# A helical minibinder against the transcriptional regulator MraZ

The surface covered by the binder was a largely helical face of MraZ, a transcriptional regulator from Planctomycetota, together with neighbouring strands and loops. The target sequence may represent only one domain of the protein.

Target sequence: MTEARGFFVGEVVRTLDDRYRISIPSELLEPAAAAGDYMLVKERPGCLSLWEAGSWQAQLDAGVELVRRKIDAGRLEGRIEEVQLLGRLLSTRHRRVQLAGRGRLLIPEGFREFLAAEPGGNVTLVGAALCLEIWHPDRWRVYLEERMPEFRQLLDRLSG

Starting minibinder, 88 residues: MTEEERERVERDARPLKEFLSLFKGADPEELRQILTFLVRFAAVRSQAALALAFREMGEEEGDEEKARVYREASRDARERGGGEAELQ

The two are predicted to dock like this:
């Protein structure tokens, strides 16, 4: 009946175990990327996102190319400093990861403090159409409360 | 929050403003794409300086639509950076 989709909209609570692993339900994952990796991304404090790696890389490449075109078009002399600044600005906010069996994601060191969830506690998984978000539950609640008026207003406009 | 953190953010924002000036010829939608890219892919530690640079660029911008783009990007950077971005 229900087919698995990597872009299911909704929220599900899962436990972060004592090894910093989370089991992601297959319904929230794209089934087609058999050889594919995922990209784990720091979104905002208390929130990580998980993207199919090819999609993430394409977005990164497109943004780099857009910036490079403007650097080339706006500068006539060599601009090594600006290219180096761009490279330093685009440091690792993301990490390529693979899921273990049964959809288990290990949260790597360096991402654990940003997520702030404690082992043995809960995380909220949110299907966000183009990615899966992983939230500290208190931060998710605050985010919704702060954004619900704007979201309601948007839905009203789209419904006409 | 500390004076030292504020001074560091201000110091780091200066070269970012110079970098952003390369995009003065962009139309508002292209500018939005560039700023969104920078916020999404820049290091967490860079977000406070980006937020400051975007705010200042927006204050200097004569085109109202572009000024809004800068203000939105500054807010986005503040939200993604957390405590250090509060200096903005």

Each variant was made from, and compared with, the best design so far, here called the incumbent. All structures, and all gains, losses and neutral effects, were computed rather than measured.

## The helical face and its charged border

F37T with R80N appeared severely detrimental to predicted binding. Binder Phe37, in helix 2, had lain against target Leu60, Gly63, Val64, Val67 and Leu90, while binder Arg80, in helix 4, had formed a salt bridge with target Glu43. The variant could not be placed reliably on the target. A small, polar threonine probably could not cover so broad a hydrophobic patch, although the two replacements were not separated.

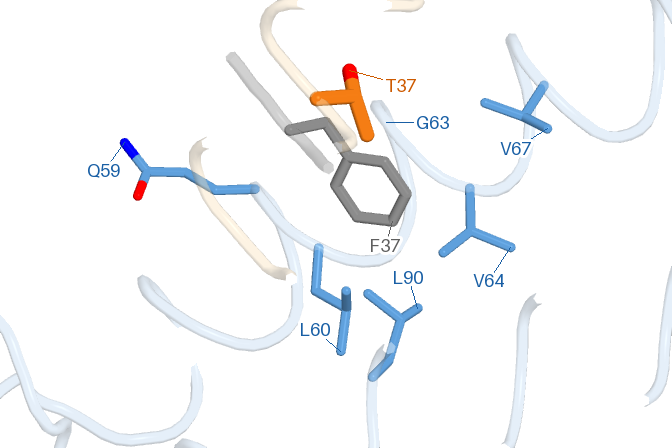
F37T beside target Leu60, Val64, Val67 and Leu90, with the old side chain gray, the new one orange and target residues blue. These views use one predicted model apiece and draw its polar contacts as dashes; only those that persist from model to model count as bonds in the text.

Variant L22N/S46Y was predicted to be affinity-enhancing and became the incumbent. In binder helix 1, Leu22 had merely rested against target Glu82, whereas asparagine offered that acidic residue a hydrogen bond. In helix 3, Tyr46 packed against target Leu89, which serine had hardly reached. Either change could have contributed.

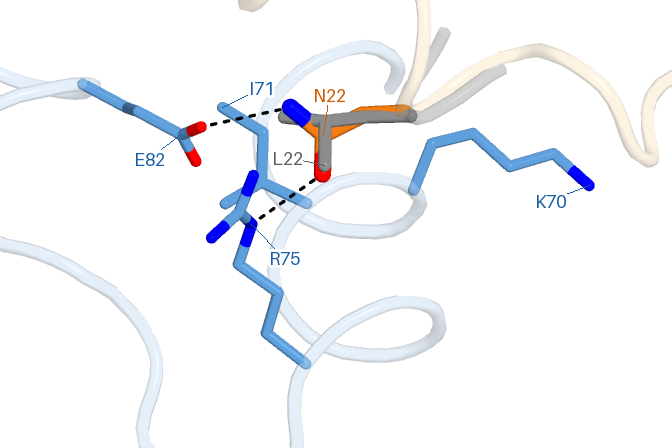
L22N with target Lys70, Ile71, Arg75 and Glu82.

P15E, E18R and A26S together were likely an improvement and were carried forward. Binder Pro15 had only grazed target Leu85; glutamate lay against it and formed a salt bridge with target Arg88. Removing proline may also have steadied helix 1. Binder Arg18 gained a marginal contact with target Glu82, and binder Ser26, like the alanine before it, just reached target Lys70.

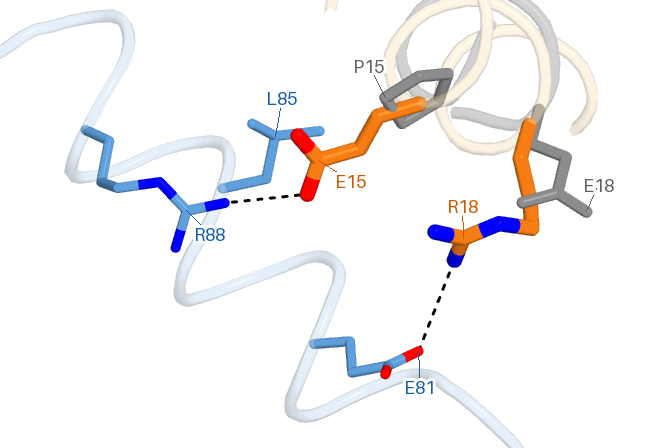
P15E and E18R with target Glu81, Leu85 and Arg88.

E15M, E79D and Q88D appeared inconsequential for predicted binding and were not retained. Binder Met15 kept the contact with target Leu85 but lost the bridge to Arg88, suggesting that this charge pair was dispensable. Binder Asp79 preserved a salt bridge with target Arg147, and the binder's terminal residue 88 made no lasting contact in either form.

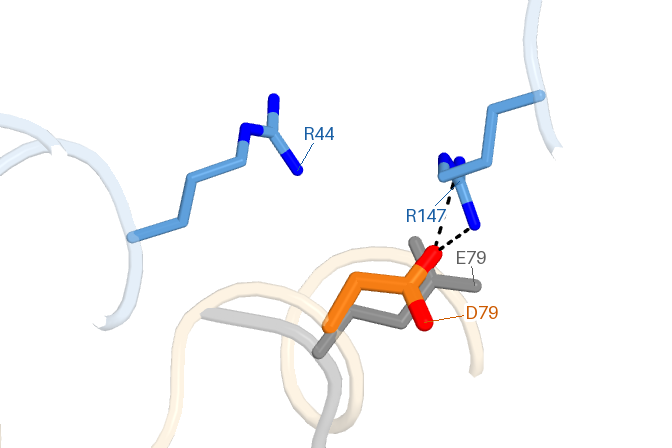
E79D with target Arg44 and Arg147.

Variant R18I/A43G/Q47R/R80K was modelled as affinity-lowering. Binder Lys80 lacked the salt bridge and hydrogen bond that arginine had made with target Glu43. Binder Arg47 reached the backbone of that glutamate, but brought positive charge close to target Arg93. Poorer charge matching was thus a plausible cause. Elsewhere in the binder, Gly43 kept its backbone bond to target Leu89, and Ile18 lost a marginal contact.

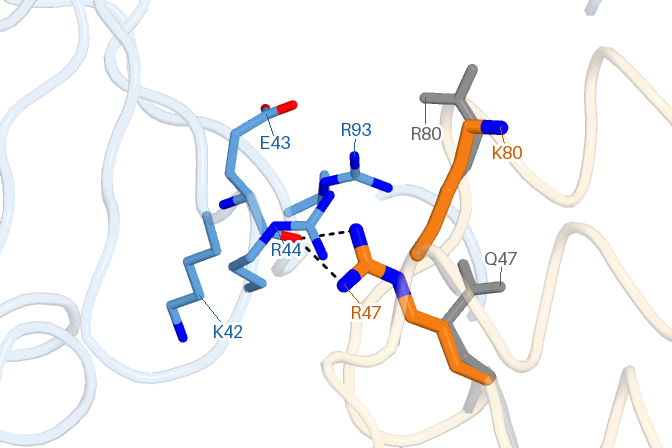
R80K and Q47R near target Glu43, Arg44 and Arg93, with the old binder laid onto the new pose.

## Around target Glu82, Leu85 and Leu89

F19Y with Q88W was likely a setback. Binder Phe19 had sat among target Ile71, Glu82, Leu85 and Leu86, and tyrosine kept all but Leu86. Since binder residue 88 remained unengaged, the simplest inference was that a hydroxyl group suited this mostly nonpolar site poorly.

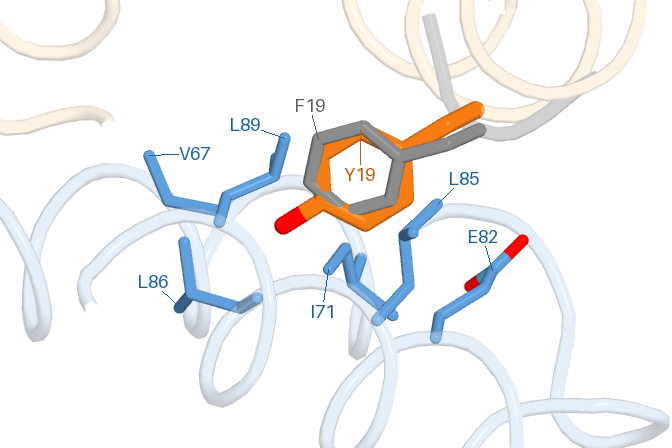
F19Y among target Ile71, Glu82, Leu85 and Leu86.

N22L, Y46S, F54L and G81M appeared to leave predicted binding about the same, and the incumbent stood. The two reversions removed the hydrogen bond to target Glu82 and most of binder residue 46's contact with target Leu89. Binder residue 54 stayed off the target, and residue 81 still only brushed target Pro45. The contacts did not explain why undoing an earlier gain cost so little.

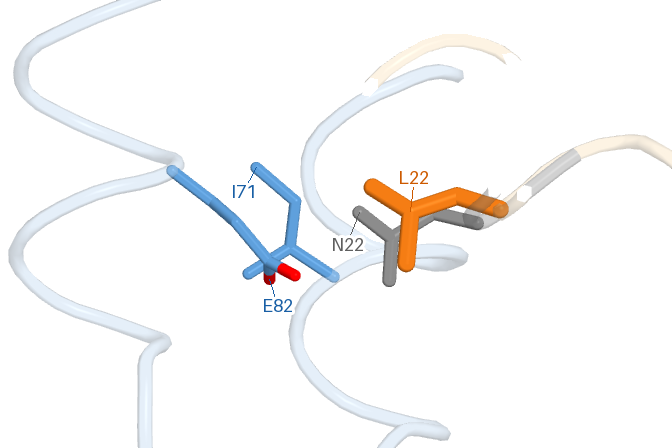
N22L with target Ile71 and Glu82.

Variant R40M/V44P/Y46S/E86P was computed to be affinity-lowering. Binder Met40 exchanged a hydrogen bond with target Gln59 for packing against Trp51, binder Ser46 scarcely reached target Leu89, and binder Pro86 gave up contacts with target Pro45 and Arg139. Binder Pro44 kept valine's partners, target Lys42 and Phe114, but may have constrained the backbone of helix 3. No single replacement could be blamed.

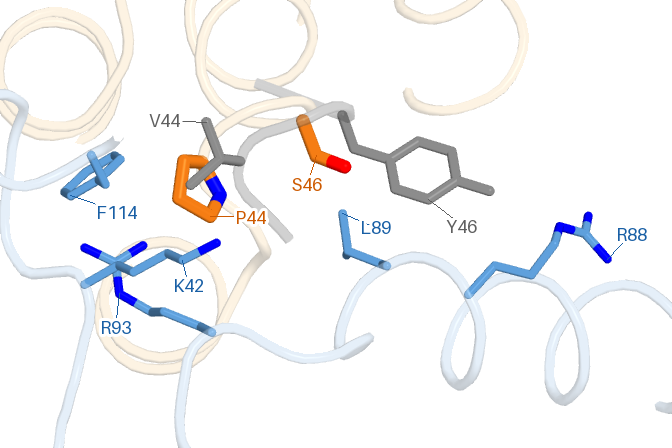
V44P and Y46S with target Lys42, Arg88, Leu89 and Phe114.

L16Y, E79A, E86Q and L87I were likely a wash and were not adopted. Binder Tyr16 touched target Leu85 as well as Leu89, while binder residue 87 remained out of contact. Neutralizing binder Glu79 and Glu86 removed salt bridges to target Arg147 and Arg139. Either those peripheral bridges were worth little, as is common for exposed charge pairs, or the added packing offset their loss.

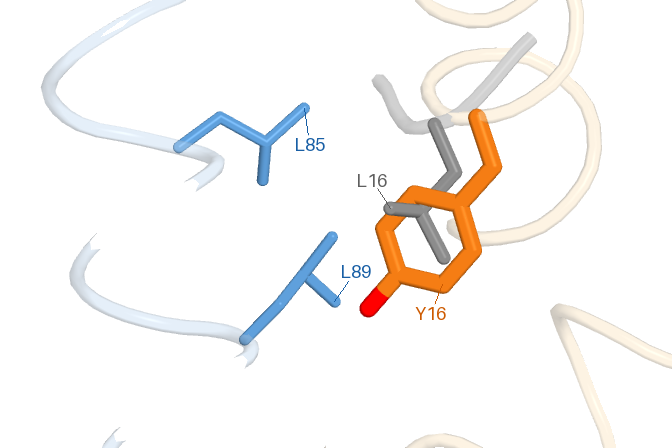
L16Y with target Leu85 and Leu89.

F19L, R45E, E79D and E86P appeared beneficial to predicted binding, giving a new incumbent. Binder Leu19 retained target Ile71, Glu82 and Leu85. Like tyrosine, it lost Leu86, so that loss alone was unlikely to explain the tyrosine result. Binder Ser21 and the backbone of Arg18 now hydrogen-bonded to target Arg75, and binder Asn22 met target Lys70, perhaps because the smaller leucine let helix 1 settle differently. Binder Glu45 just reached target Thr92, and the bridges to target Arg147 and Arg139 were again lost. The gain could be assigned only to the whole set.

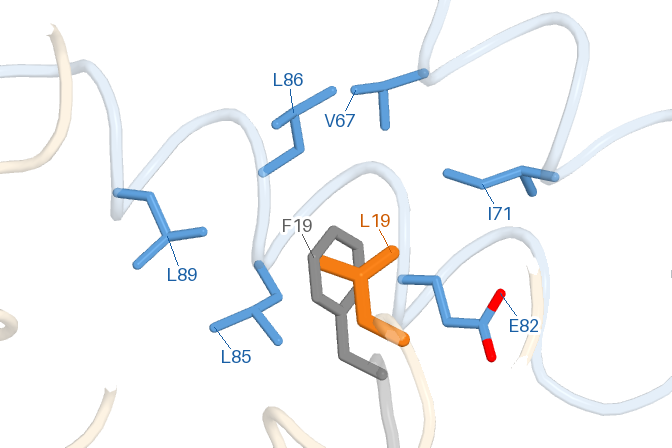
F19L among target Ile71, Glu82, Leu85 and Leu86.

## Binder helix 2 and the turn into helix 3

Variant F37H/V44E/R80Q was predicted to be strongly affinity-lowering, and no trustworthy bound arrangement emerged. It put a more polar ring at binder position 37, a charge where binder Val44 had met target Lys42 and Phe114, and a neutral amide in place of the partner of target Glu43. Each could have weakened the modelled interface.

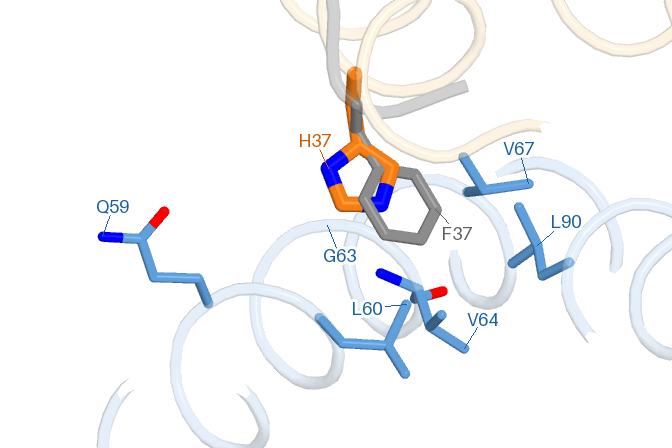
F37H with target Leu60, Val64, Val67 and Leu90.

S21A, D27P, V44P and G81A were likely a step backward. Binder Ala21 lacked the hydroxyl that had bonded to target Arg75, and the bond from binder Arg18 vanished too. Binder Pro44 again kept its packing, adding target Arg93, but binder Ala42 lost its backbone bond to that arginine. Contacts at binder positions 27 and 81 remained absent or marginal, leaving the lost hydrogen bonds as a plausible explanation.

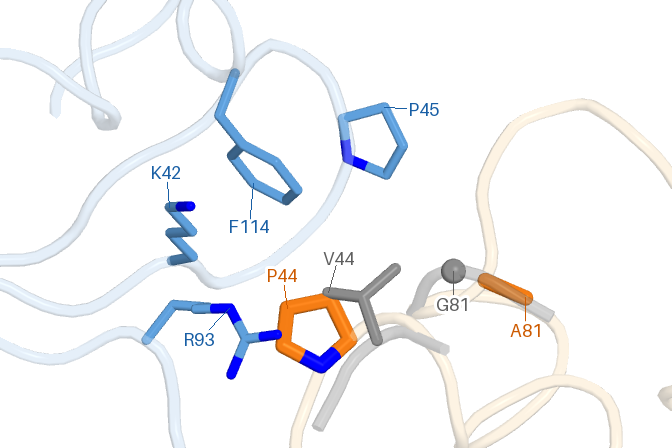
V44P and G81A with target Lys42, Pro45, Arg93 and Phe114.

E15I, E30D, I34F and A43F appeared highly detrimental to predicted binding. The first two replacements removed salt bridges to target Arg88 and Lys70, and binder Phe34 traded target Lys70 for Val67 while keeping Leu66. Binder Phe43 lay against target Thr92 and Arg93 but lost the backbone-to-backbone bond with Leu89. Alanine and glycine had both supported that bond, suggesting that the turn had little room for bulk.

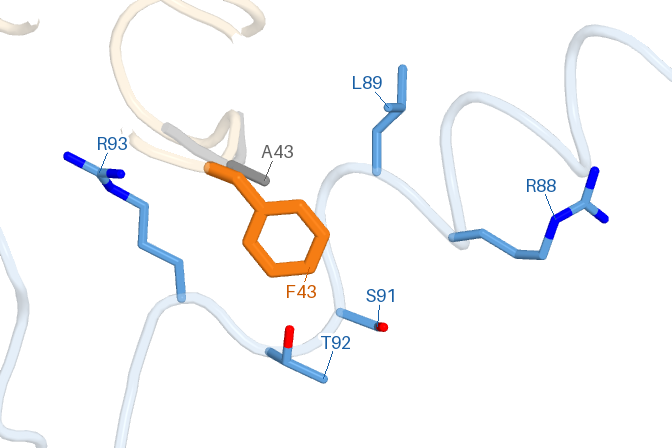
A43F with target Leu89, Ser91, Thr92 and Arg93.

Variant F37L/A42I was modelled as sharply affinity-lowering. Binder Leu37 reached target Gly63 and Val67 but no longer Leu60, Val64 or Leu90, implying that hydrophobicity without sufficient size was inadequate. Binder Ile42 kept alanine's contacts, though its bulk may have contributed, and binder Leu16 lost its hold on target Leu85 and Leu89.

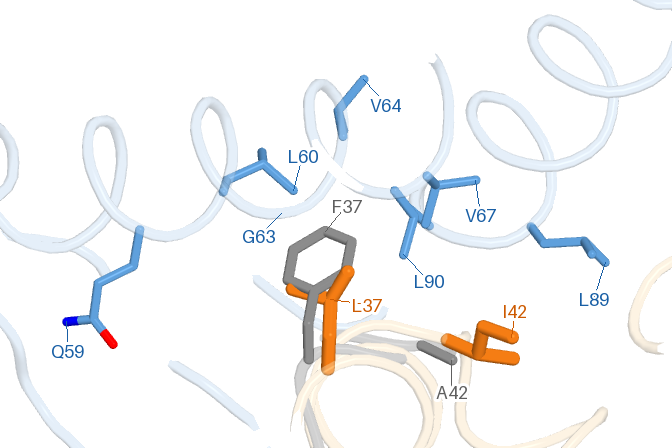
F37L and A42I with target Leu60, Val67, Leu89 and Leu90.

R18K, F37T, V39Q and G81M were likely a major setback. Binder Thr37, like leucine, retained only target Gly63 and Val67. Binder Lys18 lost the backbone bond to target Arg75, Gln39 lost a faint contact with target Arg93, and Met81 remained marginal. Incomplete coverage of the hydrophobic patch was again the most plausible cause.

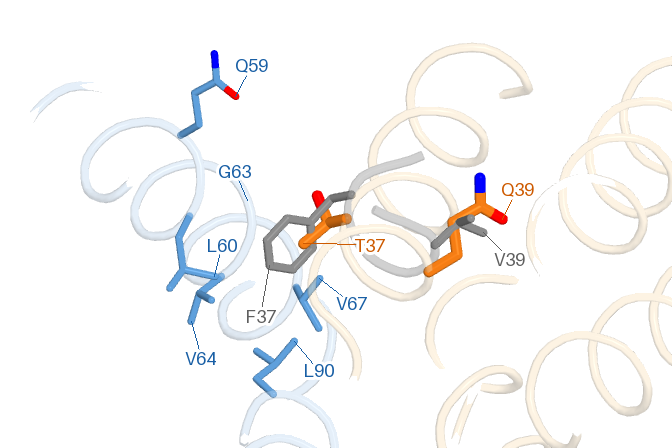
F37T and V39Q with target Leu60, Gly63, Val67 and Leu90.

## The interface as a whole

The best design carried P15E, E18R, F19L, L22N, A26S, R45E, S46Y, E79D and E86P. It was predicted to be far better than the starting binder, and its interface was modelled with confidence.

Final sequence: MTEEERERVERDARELKRLLSNFKGSDPEELRQILTFLVRFAAVEYQAALALAFREMGEEEGDEEKARVYREASRDARDRGGGEAPLQ

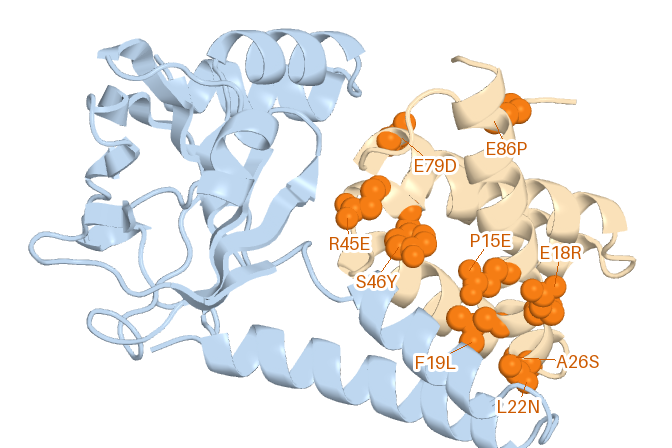
The final complex, with the target pale blue, the binder pale orange and side chains that differ from the start as orange spheres.

Above all, the predictions favored a large nonpolar ring at binder position 37, spanning target Leu60, Gly63, Val64, Val67 and Leu90. Every variant lacking this phenylalanine fared far worse, although each carried other replacements. Binder Leu16, Phe23, Ile34, Phe41 and Val44 extended the nonpolar surface, while small residues at 42 and 43 made backbone bonds to target Arg93 and Leu89. At binder position 19, the preferred design had leucine.

Around this core, the predictions favored polar partners: binder Ser21 for target Arg75, binder Glu30 for target Lys70, and binder Arg80 for target Glu43. Binder Glu15, Asn22 and Tyr46 arrived with gains but were replaceable in some combinations, and the salt bridges from binder positions 79 and 86 seemed expendable. The changes to avoid in the binder, all inferred from combined replacements, were smaller or more polar residues at 37, bulk at 42 or 43, proline or glutamate at 44, tyrosine at 19, and loss of arginine at 80.